# Stepwise replacements in a minibinder for an F5/8 type C domain

The target is an F5/8 type C domain-containing protein from Agaricomycetes.

Target sequence: MVNEGLVSLIDSGTILKVSSTLDKSTGKKHLVDGSQETCWTSQQGLPQFVQINFTEKTVLPKRISLTFQGGFVGTSCKVLAVSSTSNDPKNWQPFTAIYPENVNRQQTFDLSYDAETWEKGITSLKLVFEESSDFFGRITIYDLKLEGTVVQTE

Starting binder: MLTVAELQARRDELRELRRQGTTDLRELLIALINASRAVLAETEDPEDVDKLRTIINDAAALSGMPDQEVVKLAIKLRREAMEKEARRRQ

The predicted pose of the binder on its target:
Amino acid sequence: MVNEGLVSLIDSGTILKVSSTLDKSTGKKHLVDGSQETCWTSQQGLPQFVQINFTEKTVLPKRISLTFQGGFVGTSCKVLAVSSTSNDPKNWQPFTAIYPENVNRQQTFDLSYDAETWEKGITSLKLVFEESSDFFGRITIYDLKLEGTVVQTE
Amino acid sequence: MLTVAELQARRDELRELRRQGTTDLRELLIALINASRAVLAETEDPEDVDKLRTIINDAAALSGMPDQEVVKLAIKLRREAMEKEARRRQ
Repeated sequence: MVNEGLVSLIDSGTILKVSSTLDKSTGKKHLVDGSQETCWTSQQGLPQFVQINFTEKTVLPKRISLTFQGGFVGTSCKVLAVSSTSNDPKNWQPFTAIYPENVNRQQTFDLSYDAETWEKGITSLKLVFEESSDFFGRITIYDLKLEGTVVQTE
Repeated sequence: MLTVAELQARRDELRELRRQGTTDLRELLIALINASRAVLAETEDPEDVDKLRTIINDAAALSGMPDQEVVKLAIKLRREAMEKEARRRQ
């Protein structure tokens, strides 16, 4: 990739929330722990979500990378965000959408959204998986990376 | 002798039968798992390895295997694929 101004938007202050977890060994911390052998796995059923709160910073996400388990891929994903200008931390608005393939390899998506609408940045992002390659609506993610820019406070 | 494409087609067929309400598919899904594992053992192409892992995981999930065991199998196959790739690059 040639986007040399991008930084990781996930850090130690980032708070993750998920819709469900199969058990403690497949919890949300495994989305970002950098291990190739640990994962988050949802319970059965759709939709499932991963929510990212950027606590104490405002960001403009540009690129997301996801490593799923083939067979348990979220194949239709609405991406919602909360604008930094909102007084309601639950004011989820449509940001973009991505459509991961049912494969094991890491997949990277450049996020396409209306620049004017979101120029002030976001405080939260939510991946809402509405479809899964799994018959029972499970999703397994080994790794999630989110890159972009931090919006200057002034 | 089944190809990756034929195994995918078989997986799709059994998935459709399950969607239609057929409930007695366990032996057929186990046979699909076993056939897919046999082909996987002789497969070096990374793309085909990935497809076969996905077929096995789908079939295991549909067979009534407990969810935790399906995930354990998926992690095991991922580790084995990484080891195979490491040997192939040597």

All structures and outcomes here are computed predictions, and none has been tested experimentally.

## 1. p.Ala61Lys and p.Met82Ala

Binder Ala61, in helix 3, rests against target Phe72, while binder Met82, in helix 4, meets target Gln36. What happens with lysine at 61 and alanine at 82?

Prediction: The variant greatly underperforms the starting binder in silico and cannot be reliably placed on the target. Lysine may be too long and polar beside the aromatic ring, though either replacement could be responsible.

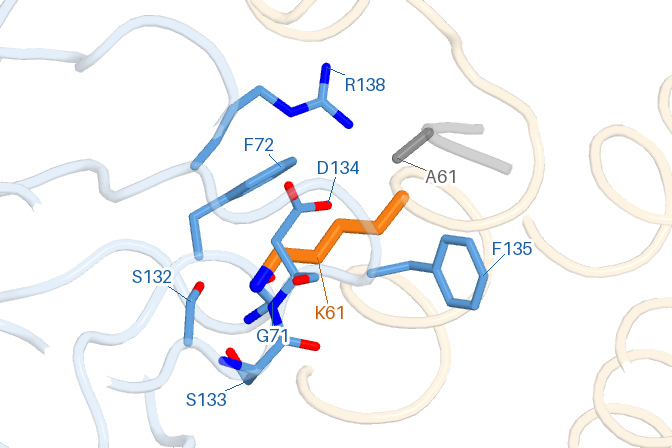
Binder p.Ala61Lys overlaid on the starting pose near target Phe72 and Phe135, with the old side chain gray, the new one orange and target residues blue. Throughout, dashed lines are the polar contacts of just the one model drawn; the text counts only contacts that most of the models share.

## 2. p.Asp50Leu

In helix 3, binder Asp50 touches target Asn104 and hydrogen-bonds to it through its own backbone. How does leucine compare?

Prediction: It underperforms by a wide margin, with no convincing binding mode. This target loop probably prefers a polar partner. The starting binder remains the parent sequence.

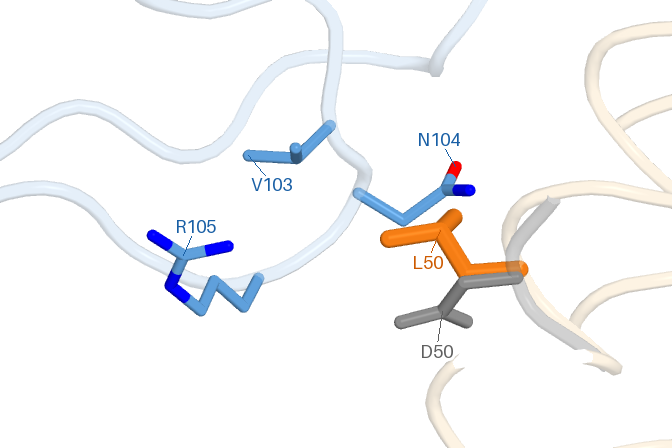
Binder p.Asp50Leu overlaid on the starting pose, beside target Val103, Asn104 and Arg105.

## 3. p.Asn57Gln

Binder Asn57, in helix 3, hydrogen-bonds to the backbone of target Gly70 and contacts target Phe72. What does a longer amide do?

Prediction: Glutamine outperforms asparagine in silico and joins the parent sequence. It loses the hydrogen bond but lies against target Gln69, Gly70 and Phe72, suggesting that packing matters more here.

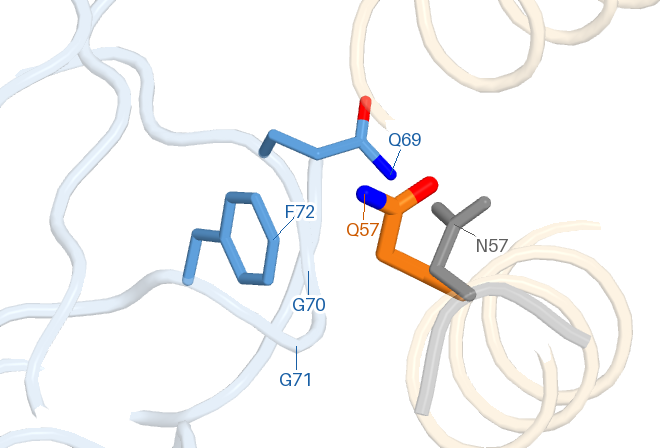
Binder p.Asn57Gln with target Gln69, Gly70 and Phe72.

## 4. p.Ala74Met

Binder Ala74 sits in helix 4 against target Gln69. How does the larger methionine fare?

Prediction: It heavily underperforms the parent sequence. Methionine reaches target Gln69, Phe72 and Thr140, but binder Val71 loses target Thr41. The added bulk may wedge the helix away from the surface.

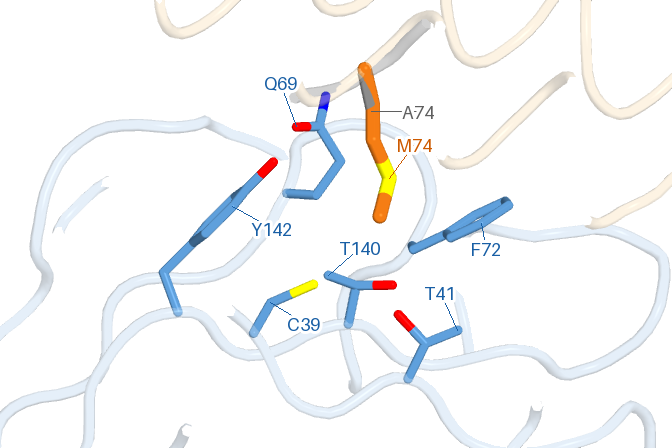
Binder p.Ala74Met among target Thr41, Gln69, Phe72 and Thr140.

## 5. p.Asp50Ile

In the current parent sequence, binder Asp50 hydrogen-bonds to target Asn104 and to the target backbone at Asn104 and Arg105. What if it becomes isoleucine?

Prediction: The design underperforms severely, and its position on the target is uncertain. A likely cause is that a hydrocarbon side chain cannot accept the loop's hydrogen bonds.

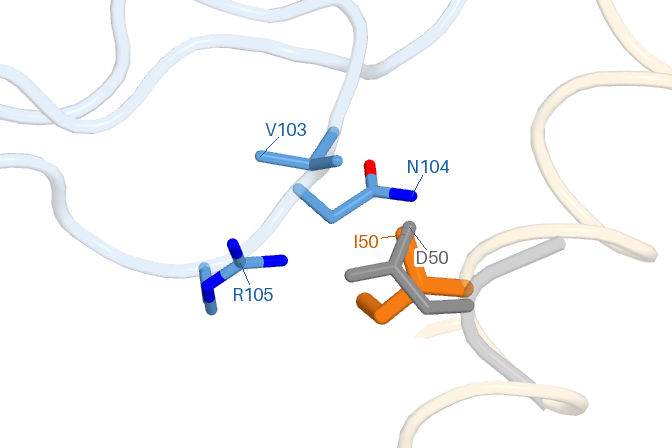
Binder p.Asp50Ile overlaid on the parent pose, near target Asn104 and Arg105.

## 6. p.Ile75Ala

Binder Ile75, in helix 4, only grazes target Glu37, Cys39 and Tyr142. What follows from trimming it to alanine?

Prediction: In silico, alanine greatly underperforms. It holds no lasting contact, and binder Arg19, Gln57 and Val71 lose target Phe135, Gln69 and Thr41, respectively, although binder Asp58 gains a hydrogen bond to target Asn102. A larger side chain here may help seat the whole binder.

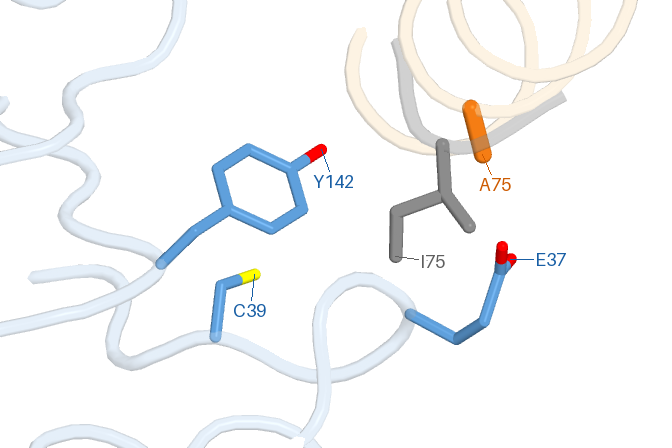
Binder p.Ile75Ala facing target Glu37, Cys39 and Tyr142.

## 7. p.Ala74Gly

Binder Ala74 contacts target Gln69. What happens when its methyl group is removed?

Prediction: This variant outperforms the parent sequence and takes its place. Glycine just brushes target Gln69 and Tyr142, while binder Ile75 now settles against that tyrosine. The smaller residue may let helix 4 fit more closely.

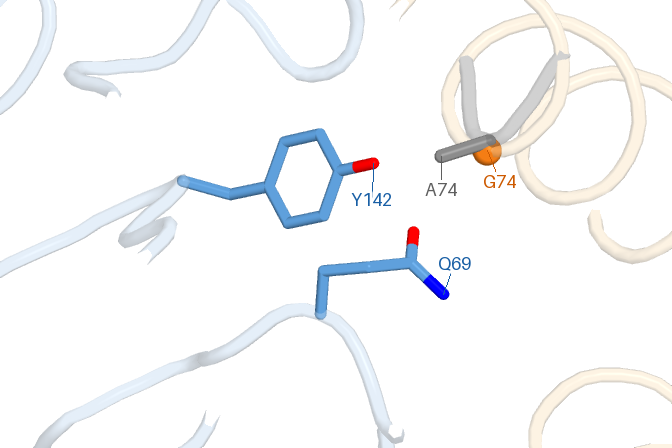
Binder p.Ala74Gly beside target Gln69 and Tyr142.

## 8. p.Asp67Pro

Binder Asp67, early in helix 4, touches target Leu22 and forms a salt bridge with target Arg138. How does proline do there?

Prediction: The two are about level in silico, so aspartate stays. Proline keeps only the contact with target Leu22, which suggests that the salt bridge contributes little. Helices also often tolerate proline in their first turn.

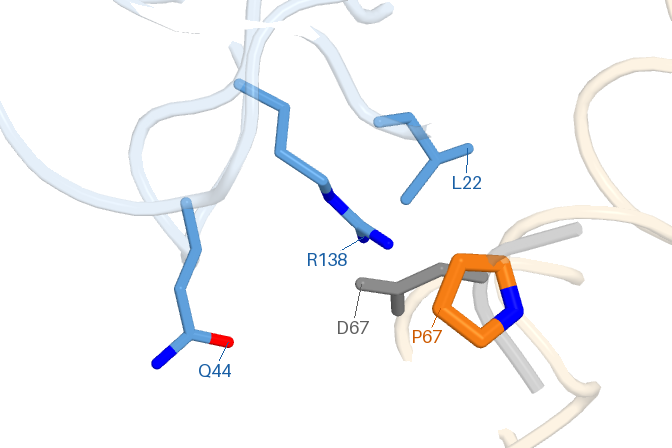
Binder p.Asp67Pro with target Leu22, Gln44 and Arg138.

## 9. p.Asp67Ser

What if binder Asp67, against target Leu22 and Arg138, becomes a small, neutral serine?

Prediction: Serine roughly matches the parent sequence and is not adopted. It touches target Leu22 and hydrogen-bonds to target Arg138, so a negative charge again appears optional.

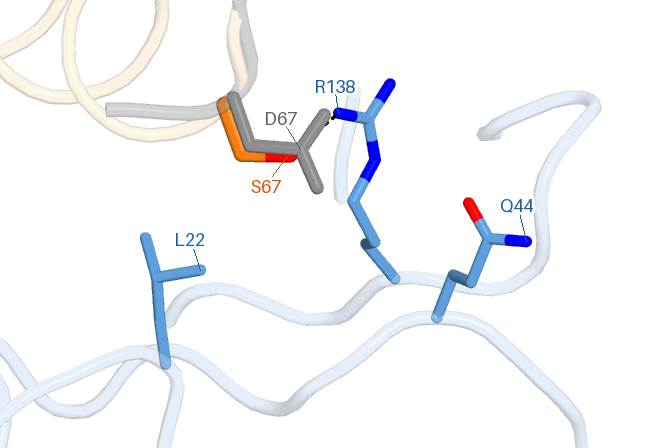
Binder p.Asp67Ser near target Leu22, Gln44 and Arg138.

## 10. p.Asp58Phe

Binder Asp58, in helix 3, makes glancing contact with target Gly71 and Asn102. What does an aromatic ring do here?

Prediction: The replacement underperforms in silico. Phenylalanine finds no stable partner. Binder Arg15 loses its hydrogen bond to target Ser133, binder Arg18 loses target Phe135, and binder Leu62 shifts from target Phe135 to Phe136. The ring may disturb the fit against that loop.

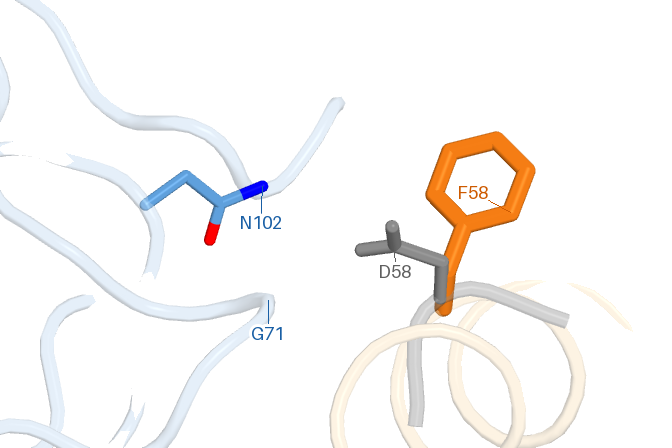
Binder p.Asp58Phe beside target Gly71 and Asn102.

## 11. p.Val71Tyr

In helix 4, binder Val71 leans on target Thr41. How does tyrosine compare?

Prediction: Tyrosine underperforms valine. It contacts target Thr26 and Cys39 instead, and binder Gln68 loses target Leu22. The spot seems better suited to a compact side chain.

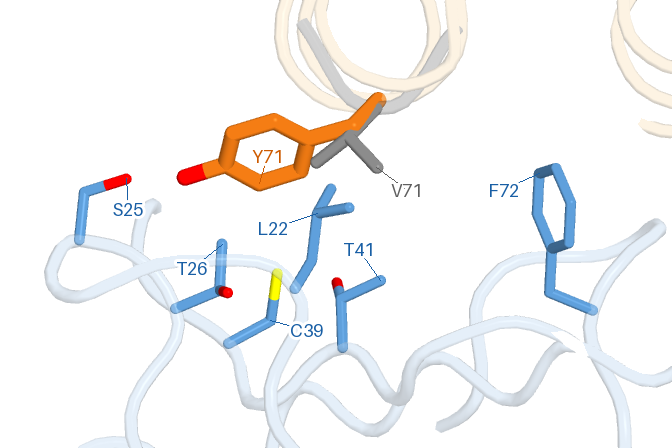
Binder p.Val71Tyr among target Leu22, Thr26, Cys39 and Thr41.

## 12. p.Asp50Leu

Binder Asp50 now touches target Val103 as well as hydrogen-bonding with target Asn104 and Arg105. How does leucine fare in a parent sequence carrying Gln57 and Gly74?

Prediction: As in step 2, it underperforms by far, leaving no dependable model of the complex. The intervening replacements apparently cannot offset the missing polar side chain.

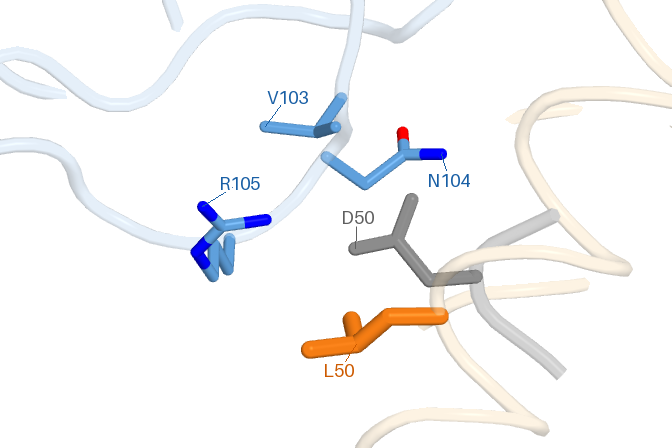
Binder p.Asp50Leu with target Val103, Asn104 and Arg105.

## 13. p.Gln57Val and p.Asp58Gln

Binder Gln57 currently contacts target Gln69, while binder Asp58 skims target Gly71 and Asn102. What comes of pairing valine at 57 with glutamine at 58?

Prediction: Together they outperform the parent sequence in silico, and both are carried forward. Valine nestles against target Gln69 and Phe72. Glutamine lies on target Gly71 and hydrogen-bonds to target Asn102 and the backbone of target Ser133. Either the nonpolar packing or the bridge between loops could help; this step does not separate them.

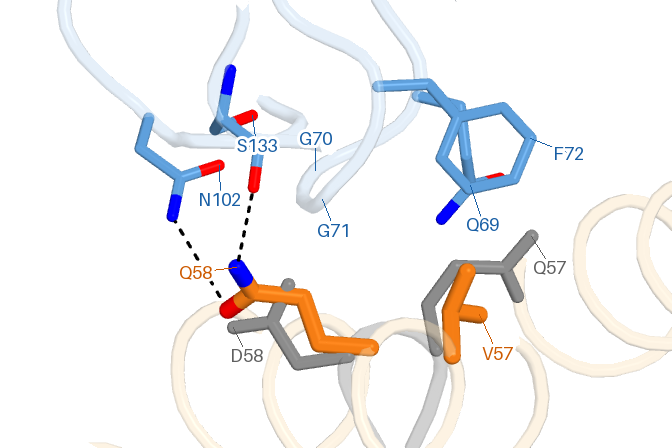
Binder p.Gln57Val and p.Asp58Gln with target Gln69, Gly71, Phe72, Asn102 and Ser133.

## 14. p.Arg15Lys and p.Arg19Lys

In helix 1, binder Arg15 hydrogen-bonds to the backbone of target Ser133 and lies against target Phe135, which binder Arg19 lightly brushes. What if both become lysine?

Prediction: Little changes, and the arginines stay. The lysines reproduce these contacts, probably because they too are long and positively charged.

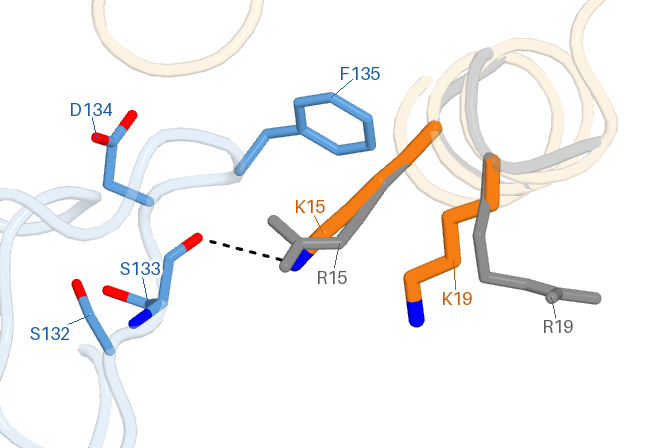
Binder p.Arg15Lys and p.Arg19Lys near target Ser133 and Phe135.

## 15. p.Ile75Arg

Binder Ile75 now rests on target Glu37 and Tyr142. How does a charged arginine compare?

Prediction: It performs about equally in silico, so isoleucine remains. Arginine hydrogen-bonds to the backbone of target Glu37 and still meets target Tyr142, perhaps supplying the bulk that alanine lacks.

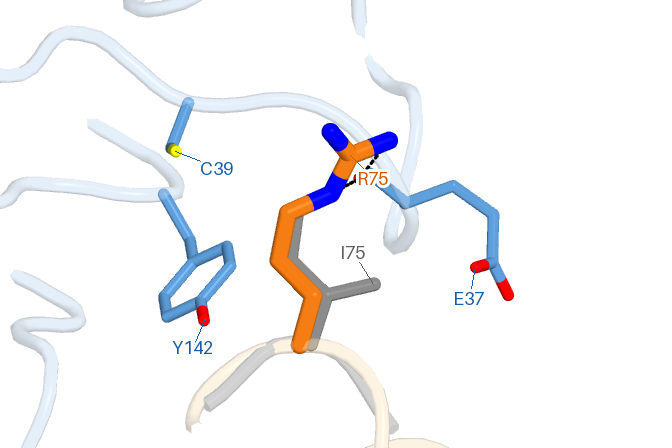
Binder p.Ile75Arg facing target Glu37, Cys39 and Tyr142.

## 16. p.Asp50Glu

Binder Asp50 engages the target loop from Val103 to Arg105. What does lengthening it to glutamate do?

Prediction: The variant is on a par with the parent sequence, which is retained. Glutamate touches target Val103 and hydrogen-bonds to the side chain and backbone of target Asn104, though no longer to target Arg105. A carboxylate that reaches the asparagine seems sufficient.

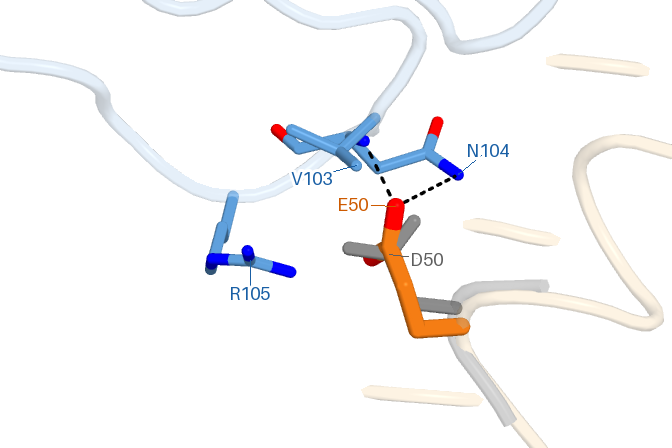
Binder p.Asp50Glu beside target Val103, Asn104 and Arg105.

## What this target wants from a binder

The best design in the series comes from step 13. It carries p.Asn57Val, p.Asp58Gln and p.Ala74Gly relative to the starting binder, which it greatly outperforms in silico, and its interface is predicted with confidence.

Final binder: MLTVAELQARRDELRELRRQGTTDLRELLIALINASRAVLAETEDPEDVDKLRTIIVQAAALSGMPDQEVVKLGIKLRREAMEKEARRRQ

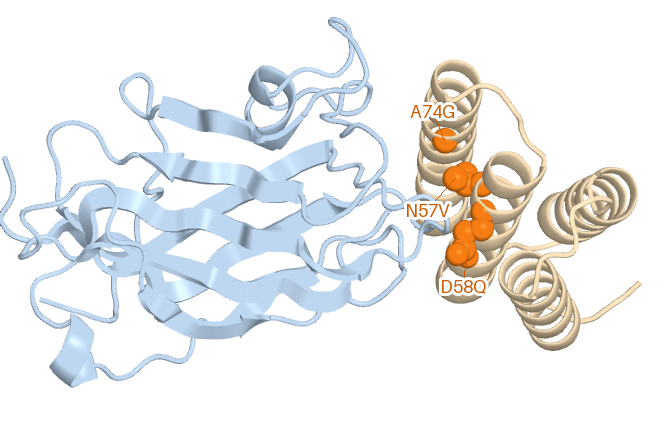
The final complex, with the target pale blue, the binder pale orange and side chains that differ from the start as orange spheres.

On binder helix 3, the predictions favor aspartate or glutamate at 50, hydrogen-bonded to target Asn104. They also favor the pair of valine at 57, against target Phe72, and glutamine at 58, linking target Asn102 and Ser133.

On binder helix 4, they favor compact valine at 71, glycine at 74, and a side chain at 75 large enough to meet target Tyr142, such as isoleucine or arginine. Binder position 67 is more permissive, and arginines or lysines serve similarly at 15 and 19, beside target Phe135.

The predictions argue against leucine or isoleucine at binder position 50, phenylalanine at 58, tyrosine at 71, methionine at 74, alanine at 75, and lysine at 61 combined with alanine at 82.